The target is a DUF5615 domain-containing protein from Methanobrevibacter, possibly just one domain of it.

Target sequence: MVVFNMEFICPVLGEGDERDFIAIGHAENFKIAVFTDLDMYHEGCKYLGVSGYEPIKVSDKLFKDLAKKDDEFTGIIVNIHNEKKIINKEELERL

Starting nanobody, numbered sequentially along the chain: QVQLQESGGGLVQPGGSLRLSCAASGTRYVSLDKGWYRQAPGKERELVASIDGFGDTNYAESVEGRFTISRDNVKNTLYLQMNSLKPEDTAMYYCRDYVRNSWGQGTQVTVSS

Modelled complex:
């Protein structure tokens, strides 16, 4: 089975190791907000009422690694302002 | 290990206003799901106001129209604007981060003439 590495545009605040991600949800079930491209990123940040964040390109590997380290992280939400596509932990492992 | 620090409480006369702040630190996440709770002496802690990841707000009936929850996601800070304060609003006010189910230490609000 061929597994594609997906890339996402992720809003972050700060620099280097001190970058903060946008999290939504509750304990034992929270997700990180990501976007498919820069147009979606800008629209999504406007929807969320955030400014001053930096768009960075990240791969699904980052979220696979996070899923292993943090049991409360349950996946990502893609294009929260329109599609709201959820990719959960199990789906991340298959990517 | 998110740390939440409330501030802005104090003594105020009935009809007055206060603005509470809750700054979050010690986390790699800016949590969008947050709330304010309060606890008066001899009573159980109760929800005052909450805001979710989509920006939708919910208020206790006793404070609706008088209190406003808001957030500044750049500063990772939650606010509660409290107007038309009444003696029954006297309580310790707590900030809650739903993403990590974390609580602050609280800030006292006392409404008395």
């Amino acid at each position: 089975m061929v597994v594609f590495n997906m890339e996402f545009i992720c809003p972050v605040l700060g620099e280097g190791d001190e970058r903060d991600f946008i999290a939504i949800g509750h304990a034992e079930n929270f997700k990180i907000a990501v976007f498919t491209d820069l147009d979606m990123y800008h629209e999504g940040c406007k929807y969320l009422g955030v400014s001053g964040y930096e768009p960075i390109k990240v791969s699904d590997k980052l979220f696979k690694d996070l899923a292993k380290k943090d049991d409360e992280f349950t996946g990502i939400i893609v294009n929260i302002h329109n599609e709201k596509k959820i990719i959960n932990k199990e789906e991340l492992e298959r990517l | 290990q998110v740390q939440l620090q409330e501030s802005g409480g104090g003594l105020v006369q009935p009809g007055g206003s206060l603005r509470l702040s809750c700054a979050a630190s010690g986390t790699r996440y800016v949590s969008l799901d947050k709330g304010w709770y309060r606890q008066a002496p001899g009573k159980e802690r109760e929800l005052v106001a909450s805001i979710d990841g989509f920006g939708d707000t919910n208020y206790a009936e006793s404070v609706e129209g008088r209190f406003t929850i808001s957030r500044d996601n750049v500063k990772n800070t939650l606010y509660l604007q409290m107007n038309s304060l009444k003696p029954e609003d006297t309580a310790m006010y707590y900030c809650r981060d739903y993403v990590r189910n974390s609580w602050g230490q609280g800030t006292q609000v006392t409404v008395s003439s």

All structures and binding outcomes here are computational predictions; none has been measured.

## Tryptophan at 30

With V30W, the nanobody is far less likely to bind, by the model. Its Val30, in CDR1, forms backbone hydrogen bonds with the target's Phe21 and Ala23, whereas the mutant cannot be placed reliably. Tryptophan has the same backbone groups, so the likely trouble is a ring too bulky for such a close pairing of chains.

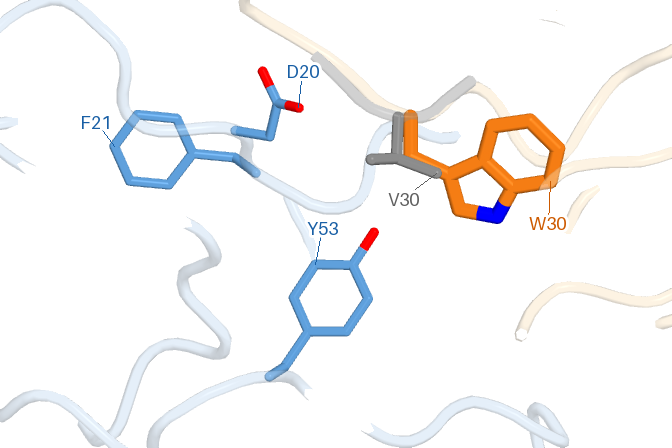
V30W near the target's Asp20, Phe21 and Tyr53, with the old side chain gray, the new one orange and target residues blue. These views use one predicted model apiece and draw its polar contacts as dashes; only those that persist from model to model count as bonds in the text.

## Positions 28, 31 and 98

R28D/S31W/Y98F is predicted to be very harmful. Beforehand, the binder's Arg28 hydrogen-bonds to the target backbone at Asp17, Arg19 and Phe21, its Ser31 grazes Ala23, and its CDR3 Tyr98 lies against His26 while pairing backbones with Ala27. No dependable pose remains. An aspartate might be repelled by this acidic stretch of the target, but the three edits cannot be separated.

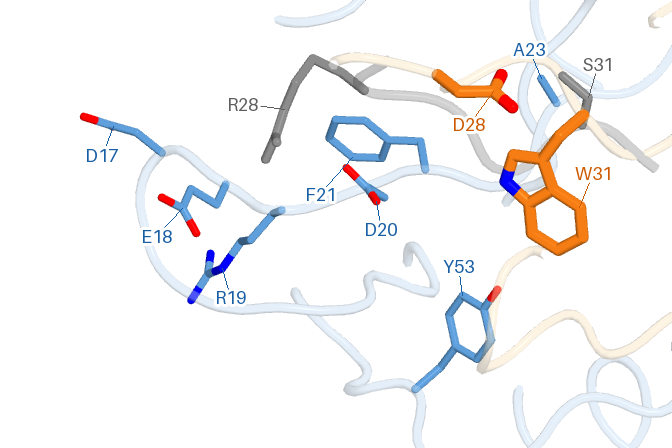
R28D and S31W, laid onto the earlier design's pose, with target residues Asp17 to Phe21, Ala23 and Tyr53.

## Positions 27, 28 and 56

Predicted affinity is higher with T27H/R28G/D56N. In CDR1, Thr27 only brushed the target's Asp20, while histidine rests against its Glu18. Gly28 trades the arginine's hydrogen bonds for one from its own backbone to the target's Asp20. Position 56, in CDR2, makes no lasting contact as either residue.

Elsewhere, the binder's Val30 gains contact with the target's Leu13 and its framework Asn73 bonds to the backbone of Leu48, though its Val99 loses a backbone bond to Ala27. No single edit can take the credit yet, and all three enter the working design.

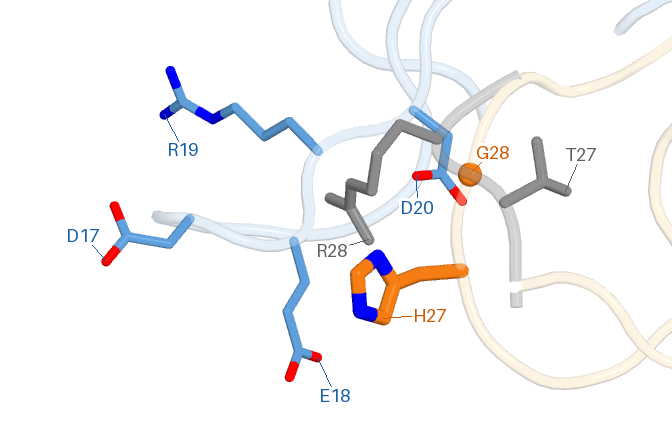
R28G and T27H beside the target's Asp17, Glu18, Arg19 and Asp20.

## Lysine at 55

G55K makes the nanobody more likely to bind, by the model, and is carried forward. Glycine at this CDR2 position offered the target no stable contact. Lysine lies along the target's Tyr47, in a helix, and hydrogen-bonds to its backbone, a natural use of a long aliphatic stem with a donor at the tip. That apparently outweighs losing the contact between binder Val30 and target Leu13, and the bond from binder Asn73 to target Tyr53.

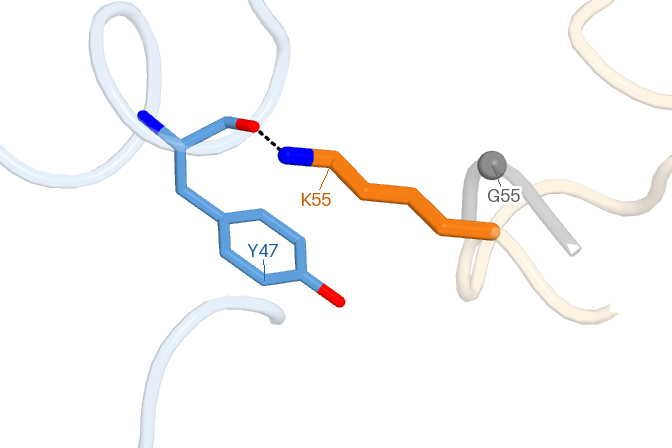
G55K with the target's Tyr47.

## Serine at 101

N101S lowers predicted affinity sharply. Asparagine and serine at this CDR3 position both just skim the target's Ala27, so the local contacts do not explain it. The losses lie elsewhere: the binder's His27 no longer hydrogen-bonds to Glu18, its Val30 leaves Ile22, and its Lys55 stops resting against Tyr47. Asn101 may help set how the whole nanobody sits, and it stays.

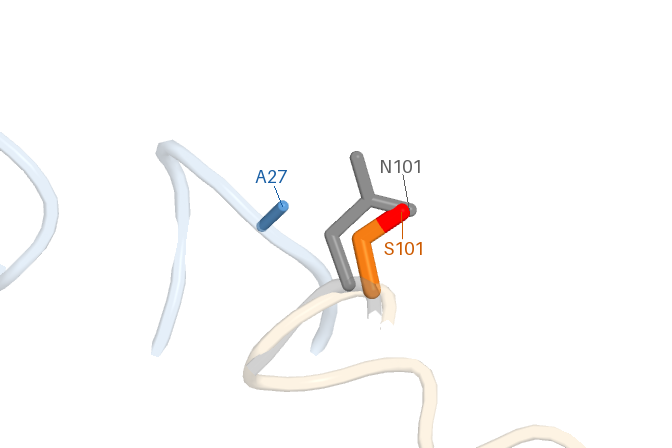
N101S next to the target's Ala27.

## Asparagine at 100

R100N is predicted to be helpful and joins the working design. In the starting complex, this CDR3 arginine touched the target's Phe30 and formed salt bridges with its Asp70 and Glu72, but by now it has no persistent partner. Nor does the asparagine, so the contacts leave the gain unexplained.

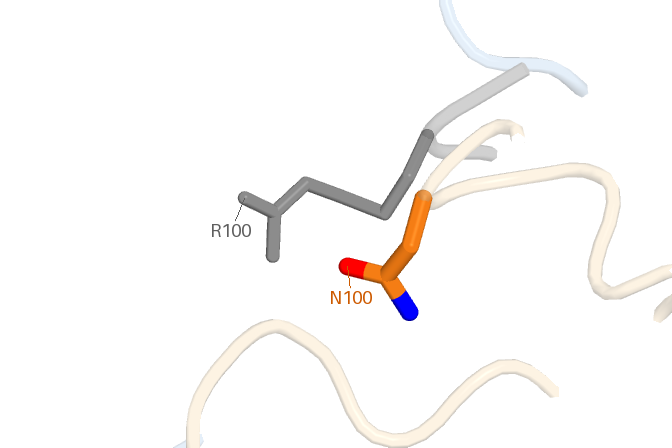
R100N, with no target residue close enough to be drawn.

## Phenylalanine at 27

H27F leaves the nanobody less likely to bind, by the model. The binder's His27 both leans on the target's Glu18 and hydrogen-bonds to it. Phenylalanine still makes the contact but cannot form the bond, and neighboring Gly28 loses its own to the target's Asp20. This acidic loop seems to prefer a ring with polar atoms, so histidine is kept.

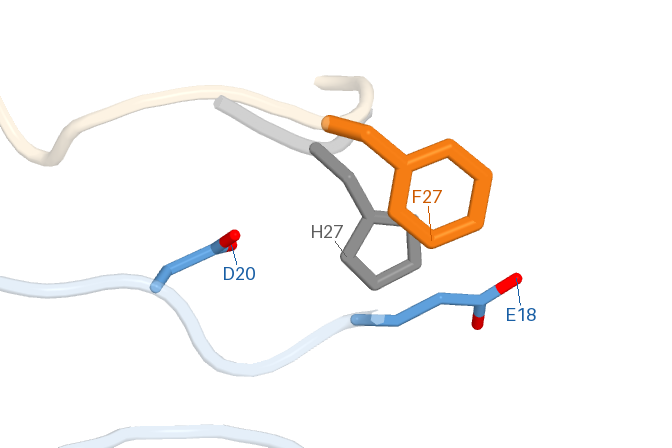
H27F beside the target's Glu18 and Asp20.

## Arginine at 28

Restoring the original arginine with G28R is predicted to be harmful. The backbone bond from the binder's Gly28 to the target's Asp20 gives way to glancing contacts with Asp20, Phe21 and Asp70. The binder also loses the bond from His27 to target Glu18 and the contact of Tyr29 with target Phe21. Glycine, which is retained, probably permits a loop shape that places both neighbors well.

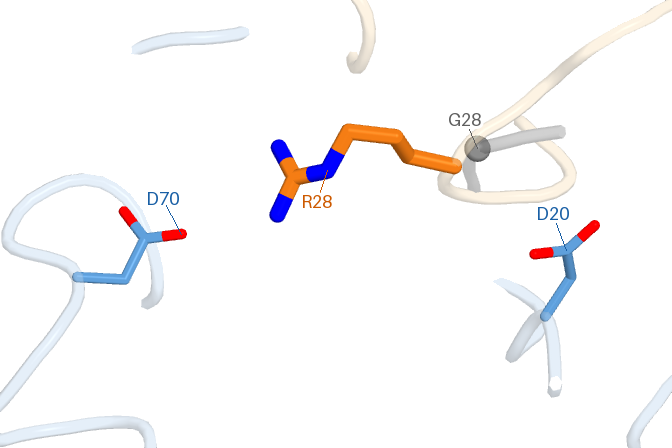
G28R with the target's Asp20 and Asp70.

## Leucine at 99

Predicted affinity is much lower with V99L, and the edit is dropped. Valine and leucine in this CDR3 position touch the same target residues, Ala23, Ile24, Gly25 and Phe30, so the partners alone give no explanation. The site may be too snug for an extra carbon, or may suit valine's branching close to the backbone.

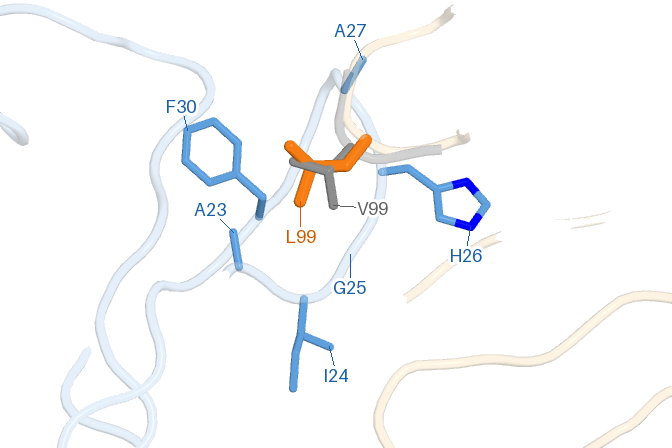
V99L among target residues Ala23 to Ala27 and Phe30.

## Positions 27, 28 and 55, with glycine at 55

H27T/G28R/K55G, which returns three positions to their starting residues, is predicted to be strongly harmful. The binder's Thr27 hydrogen-bonds to the target's Asp20 in place of Glu18, and its Arg28 exchanges glycine's backbone bond for a salt bridge with Glu72. Gly55 gives up the target's Tyr47, although the binder's Phe54 picks up a backbone bond there, and its Tyr29 parts from Phe21. The new polar contacts appear not to repay the losses, and the working design stands.

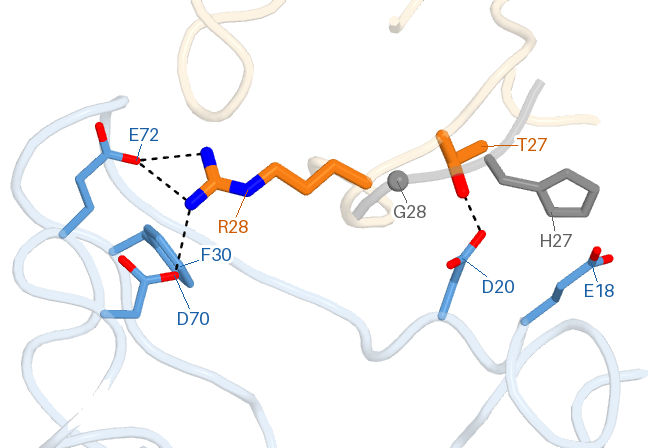
G28R and H27T with the target's Glu18, Asp20, Phe30, Asp70 and Glu72.

## Arginine at 32

By the model, L32R is far less likely to bind than the working design. Leu32, in CDR1, nestles against the target's strand residues Ile22 and Ile24 and pairs backbones with Ala23. Arginine keeps all this and reaches the target's Leu48, bonding to its backbone, while the binder's Val30 and Asn73 add contacts with Asp20 and Gly49, respectively. Even so, burying a charge among these hydrophobic side chains probably costs more than the additions return.

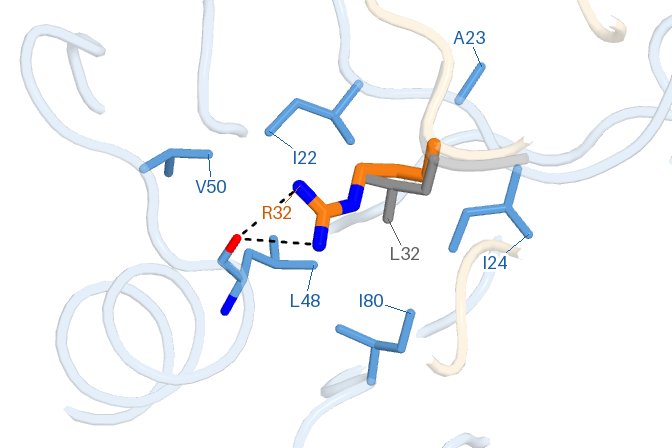
L32R among the target's Ile22, Ala23, Ile24, Leu48, Val50 and Ile80.

## Positions 27, 28 and 55, with arginine at 55

H27T/G28R/K55R gives lower predicted affinity and is set aside. The binder's Thr27 gives up the target's Glu18 and merely grazes Asp20, its Arg28 again swaps the Asp20 bond for a salt bridge with Glu72, and its Val30 regains Leu13. Arg55 reproduces both of lysine's interactions with the target's Tyr47. This mutant differs from H27T/G28R/K55G only at 55 and suffers less, which supports the value of a long hydrogen-bond donor there.

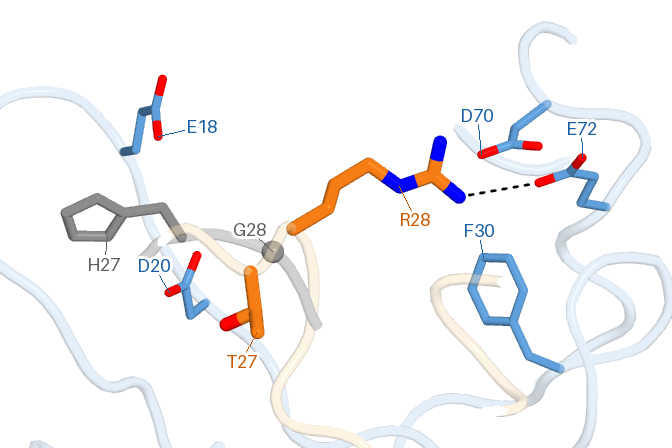
G28R and H27T near the target's Glu18, Asp20, Phe30, Asp70 and Glu72.

## Positions 31, 33 and 55

S31V/D33Y/K55R brings a steep fall in predicted affinity, and the model finds no convincing placement. In the working design, Ser31 skims the target's Ala23, Lys55 holds its Tyr47, and Asp33 in CDR1 fits against its Ile24 and Gly25, bonding to the latter's backbone. Since Arg55 kept its contacts earlier, suspicion falls on the CDR1 edits, though neither is isolated.

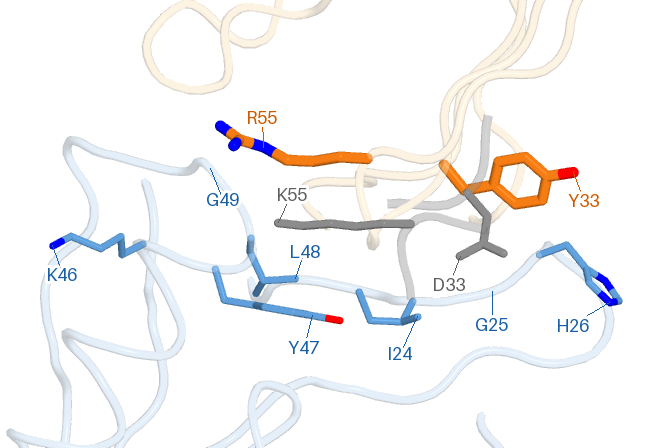
D33Y and K55R with target residues Ile24 to His26 and Lys46 to Gly49.

## Tyrosine at 99

V99Y is predicted to be severely harmful. Where the binder's Val99 sat against the target's Ala23, Ile24, Gly25 and Phe30, tyrosine yields no trustworthy complex. Together with the leucine result, this suggests little room for anything larger than valine.

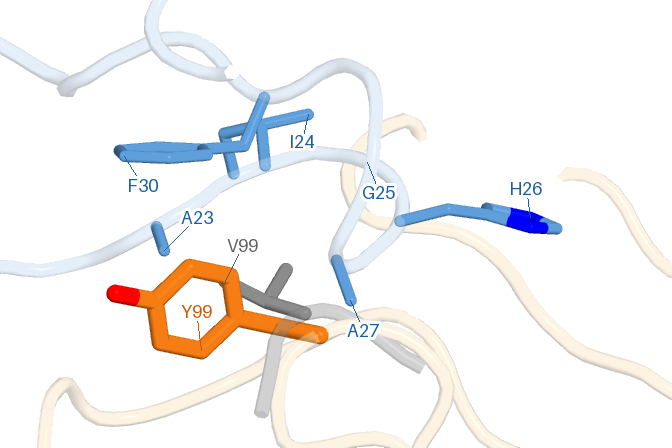
V99Y with target residues Ala23 to Ala27 and Phe30.

## Histidine at 32

The L32H mutant is much less likely to bind, by the model. Histidine keeps the target's Ile22 and reaches Leu48, but loses leucine's contact with Ile24 and its backbone bond to Ala23. The binder's Val30 gains contact with the target's Phe21 as its Tyr29 loses it, and its Asn73 leaves Val50. As with arginine, a polar side chain seems ill suited to this hydrophobic patch.

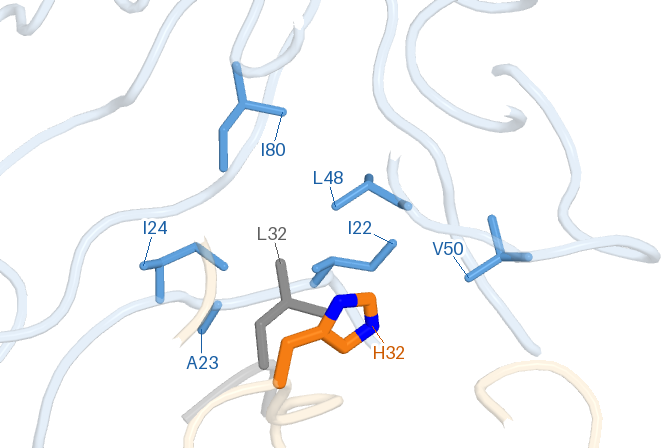
L32H among the target's Ile22, Ala23, Ile24, Leu48, Val50 and Ile80.

## Alanine at 33

Predicted affinity drops a long way with D33A. The binder's Asp33 lies against the target's Ile24 and Gly25 and hydrogen-bonds to the Gly25 backbone; alanine only brushes Gly25. The binder's Lys55 also stops lying against Tyr47. A short carboxylate is a good acceptor for an exposed backbone amide, and probably anchors this end of CDR1.

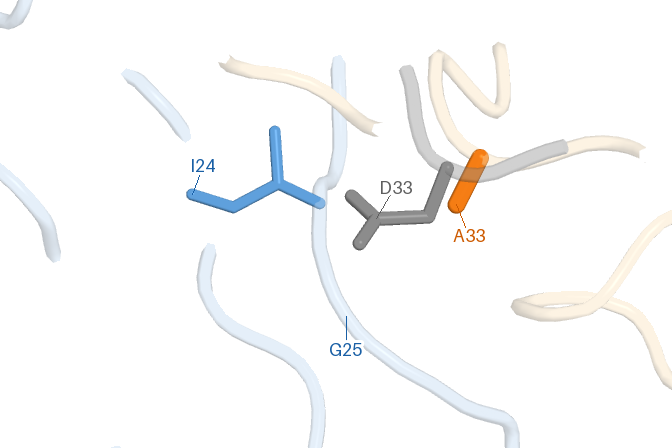
D33A beside the target's Ile24 and Gly25.

## Positions 26, 28 and 29

G26L/G28N/Y29V is predicted to do great harm, leaving no reliable pose. In CDR1 of the working design, Gly26 lightly touches the target's Asp20, Gly28 bonds to it, and Tyr29 spans the target's Phe21, Ala23, Phe30 and Ile32. Valine is unlikely to cover that hydrophobic surface, and replacing both glycines may restrict the loop, but these effects cannot be told apart.

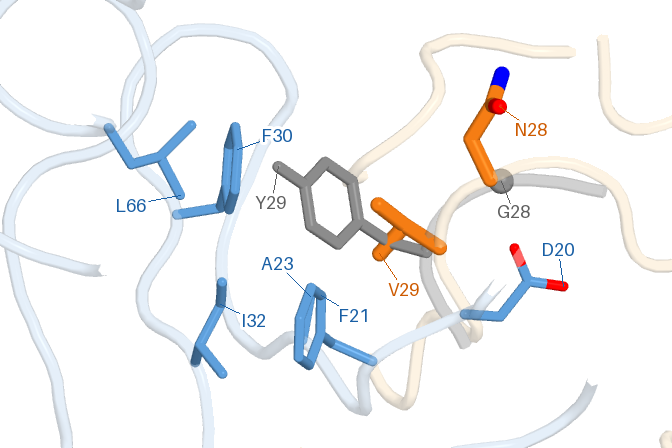
Y29V and G28N with the target's Asp20, Phe21, Ala23, Phe30, Ile32 and Leu66.

## Positions 28, 33 and 53

With G28S/D33E/G53F, binding becomes far less likely, by the model, and the pose is unresolved. The edits alter the binder's Gly28 at the target's Asp20, lengthen its Asp33 at Ile24 and Gly25, and put a ring on CDR2 Gly53, which lay just within reach of the target's Ile24 and Ile80. Crowding is plausible, but no one edit can be blamed.

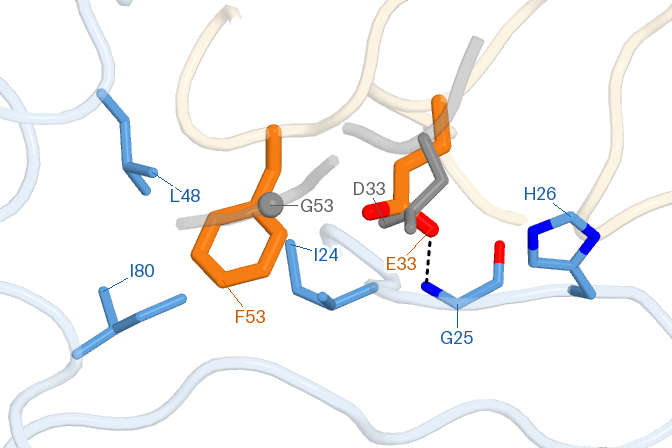
D33E and G53F with the target's Ile24, Gly25, His26, Leu48 and Ile80.

## What the predictions favor

The best design carries T27H/R28G/G55K/D56N/R100N. Its predicted affinity is far higher than at the start, and its interface is modelled with confidence.

Final sequence: QVQLQESGGGLVQPGGSLRLSCAASGHGYVSLDKGWYRQAPGKERELVASIDGFKNTNYAESVEGRFTISRDNVKNTLYLQMNSLKPEDTAMYYCRDYVNNSWGQGTQVTVSS

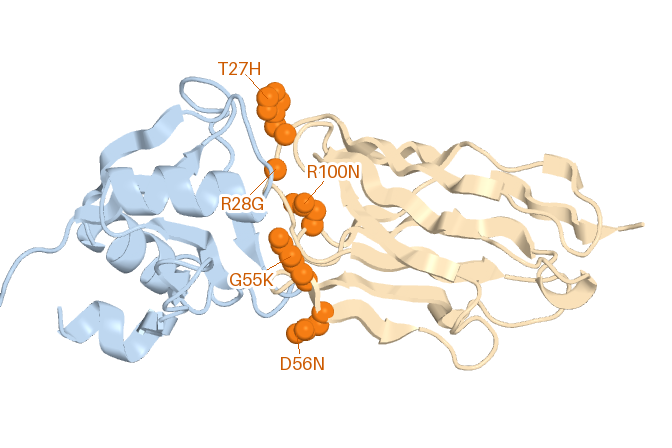
The whole final complex, with the target pale blue, the binder pale orange and side chains that differ from the start as orange spheres.

The predictions favor a CDR1 that pairs with the target backbone at Phe21 and Ala23 through binder positions 30 and 32. Around that pairing, the binder does best with compact valines at 30 and 99, a hydrophobic leucine at 32, and aspartate at 33 to bond with the target's Gly25. Its aromatic residues also carry the interface, though none was tested alone: Tyr29 covers the target's Phe21, Ala23, Phe30 and Ile32, Phe54 meets Ile24, Ile77, Ile80 and Lys84, and Tyr98 meets His26.

At the edges, the model prefers a polar ring at binder position 27 for the target's Glu18, glycine at 28 beside its Asp20, and a long donor such as lysine at 55 for its Tyr47. Asparagine is favored at binder positions 100 and 101, for reasons the contacts leave unclear. The changes to avoid are extra bulk at 30 or 99, polar or charged side chains at 32, trimming Asp33, and trading Gly28 for arginine, even when that offers a salt bridge.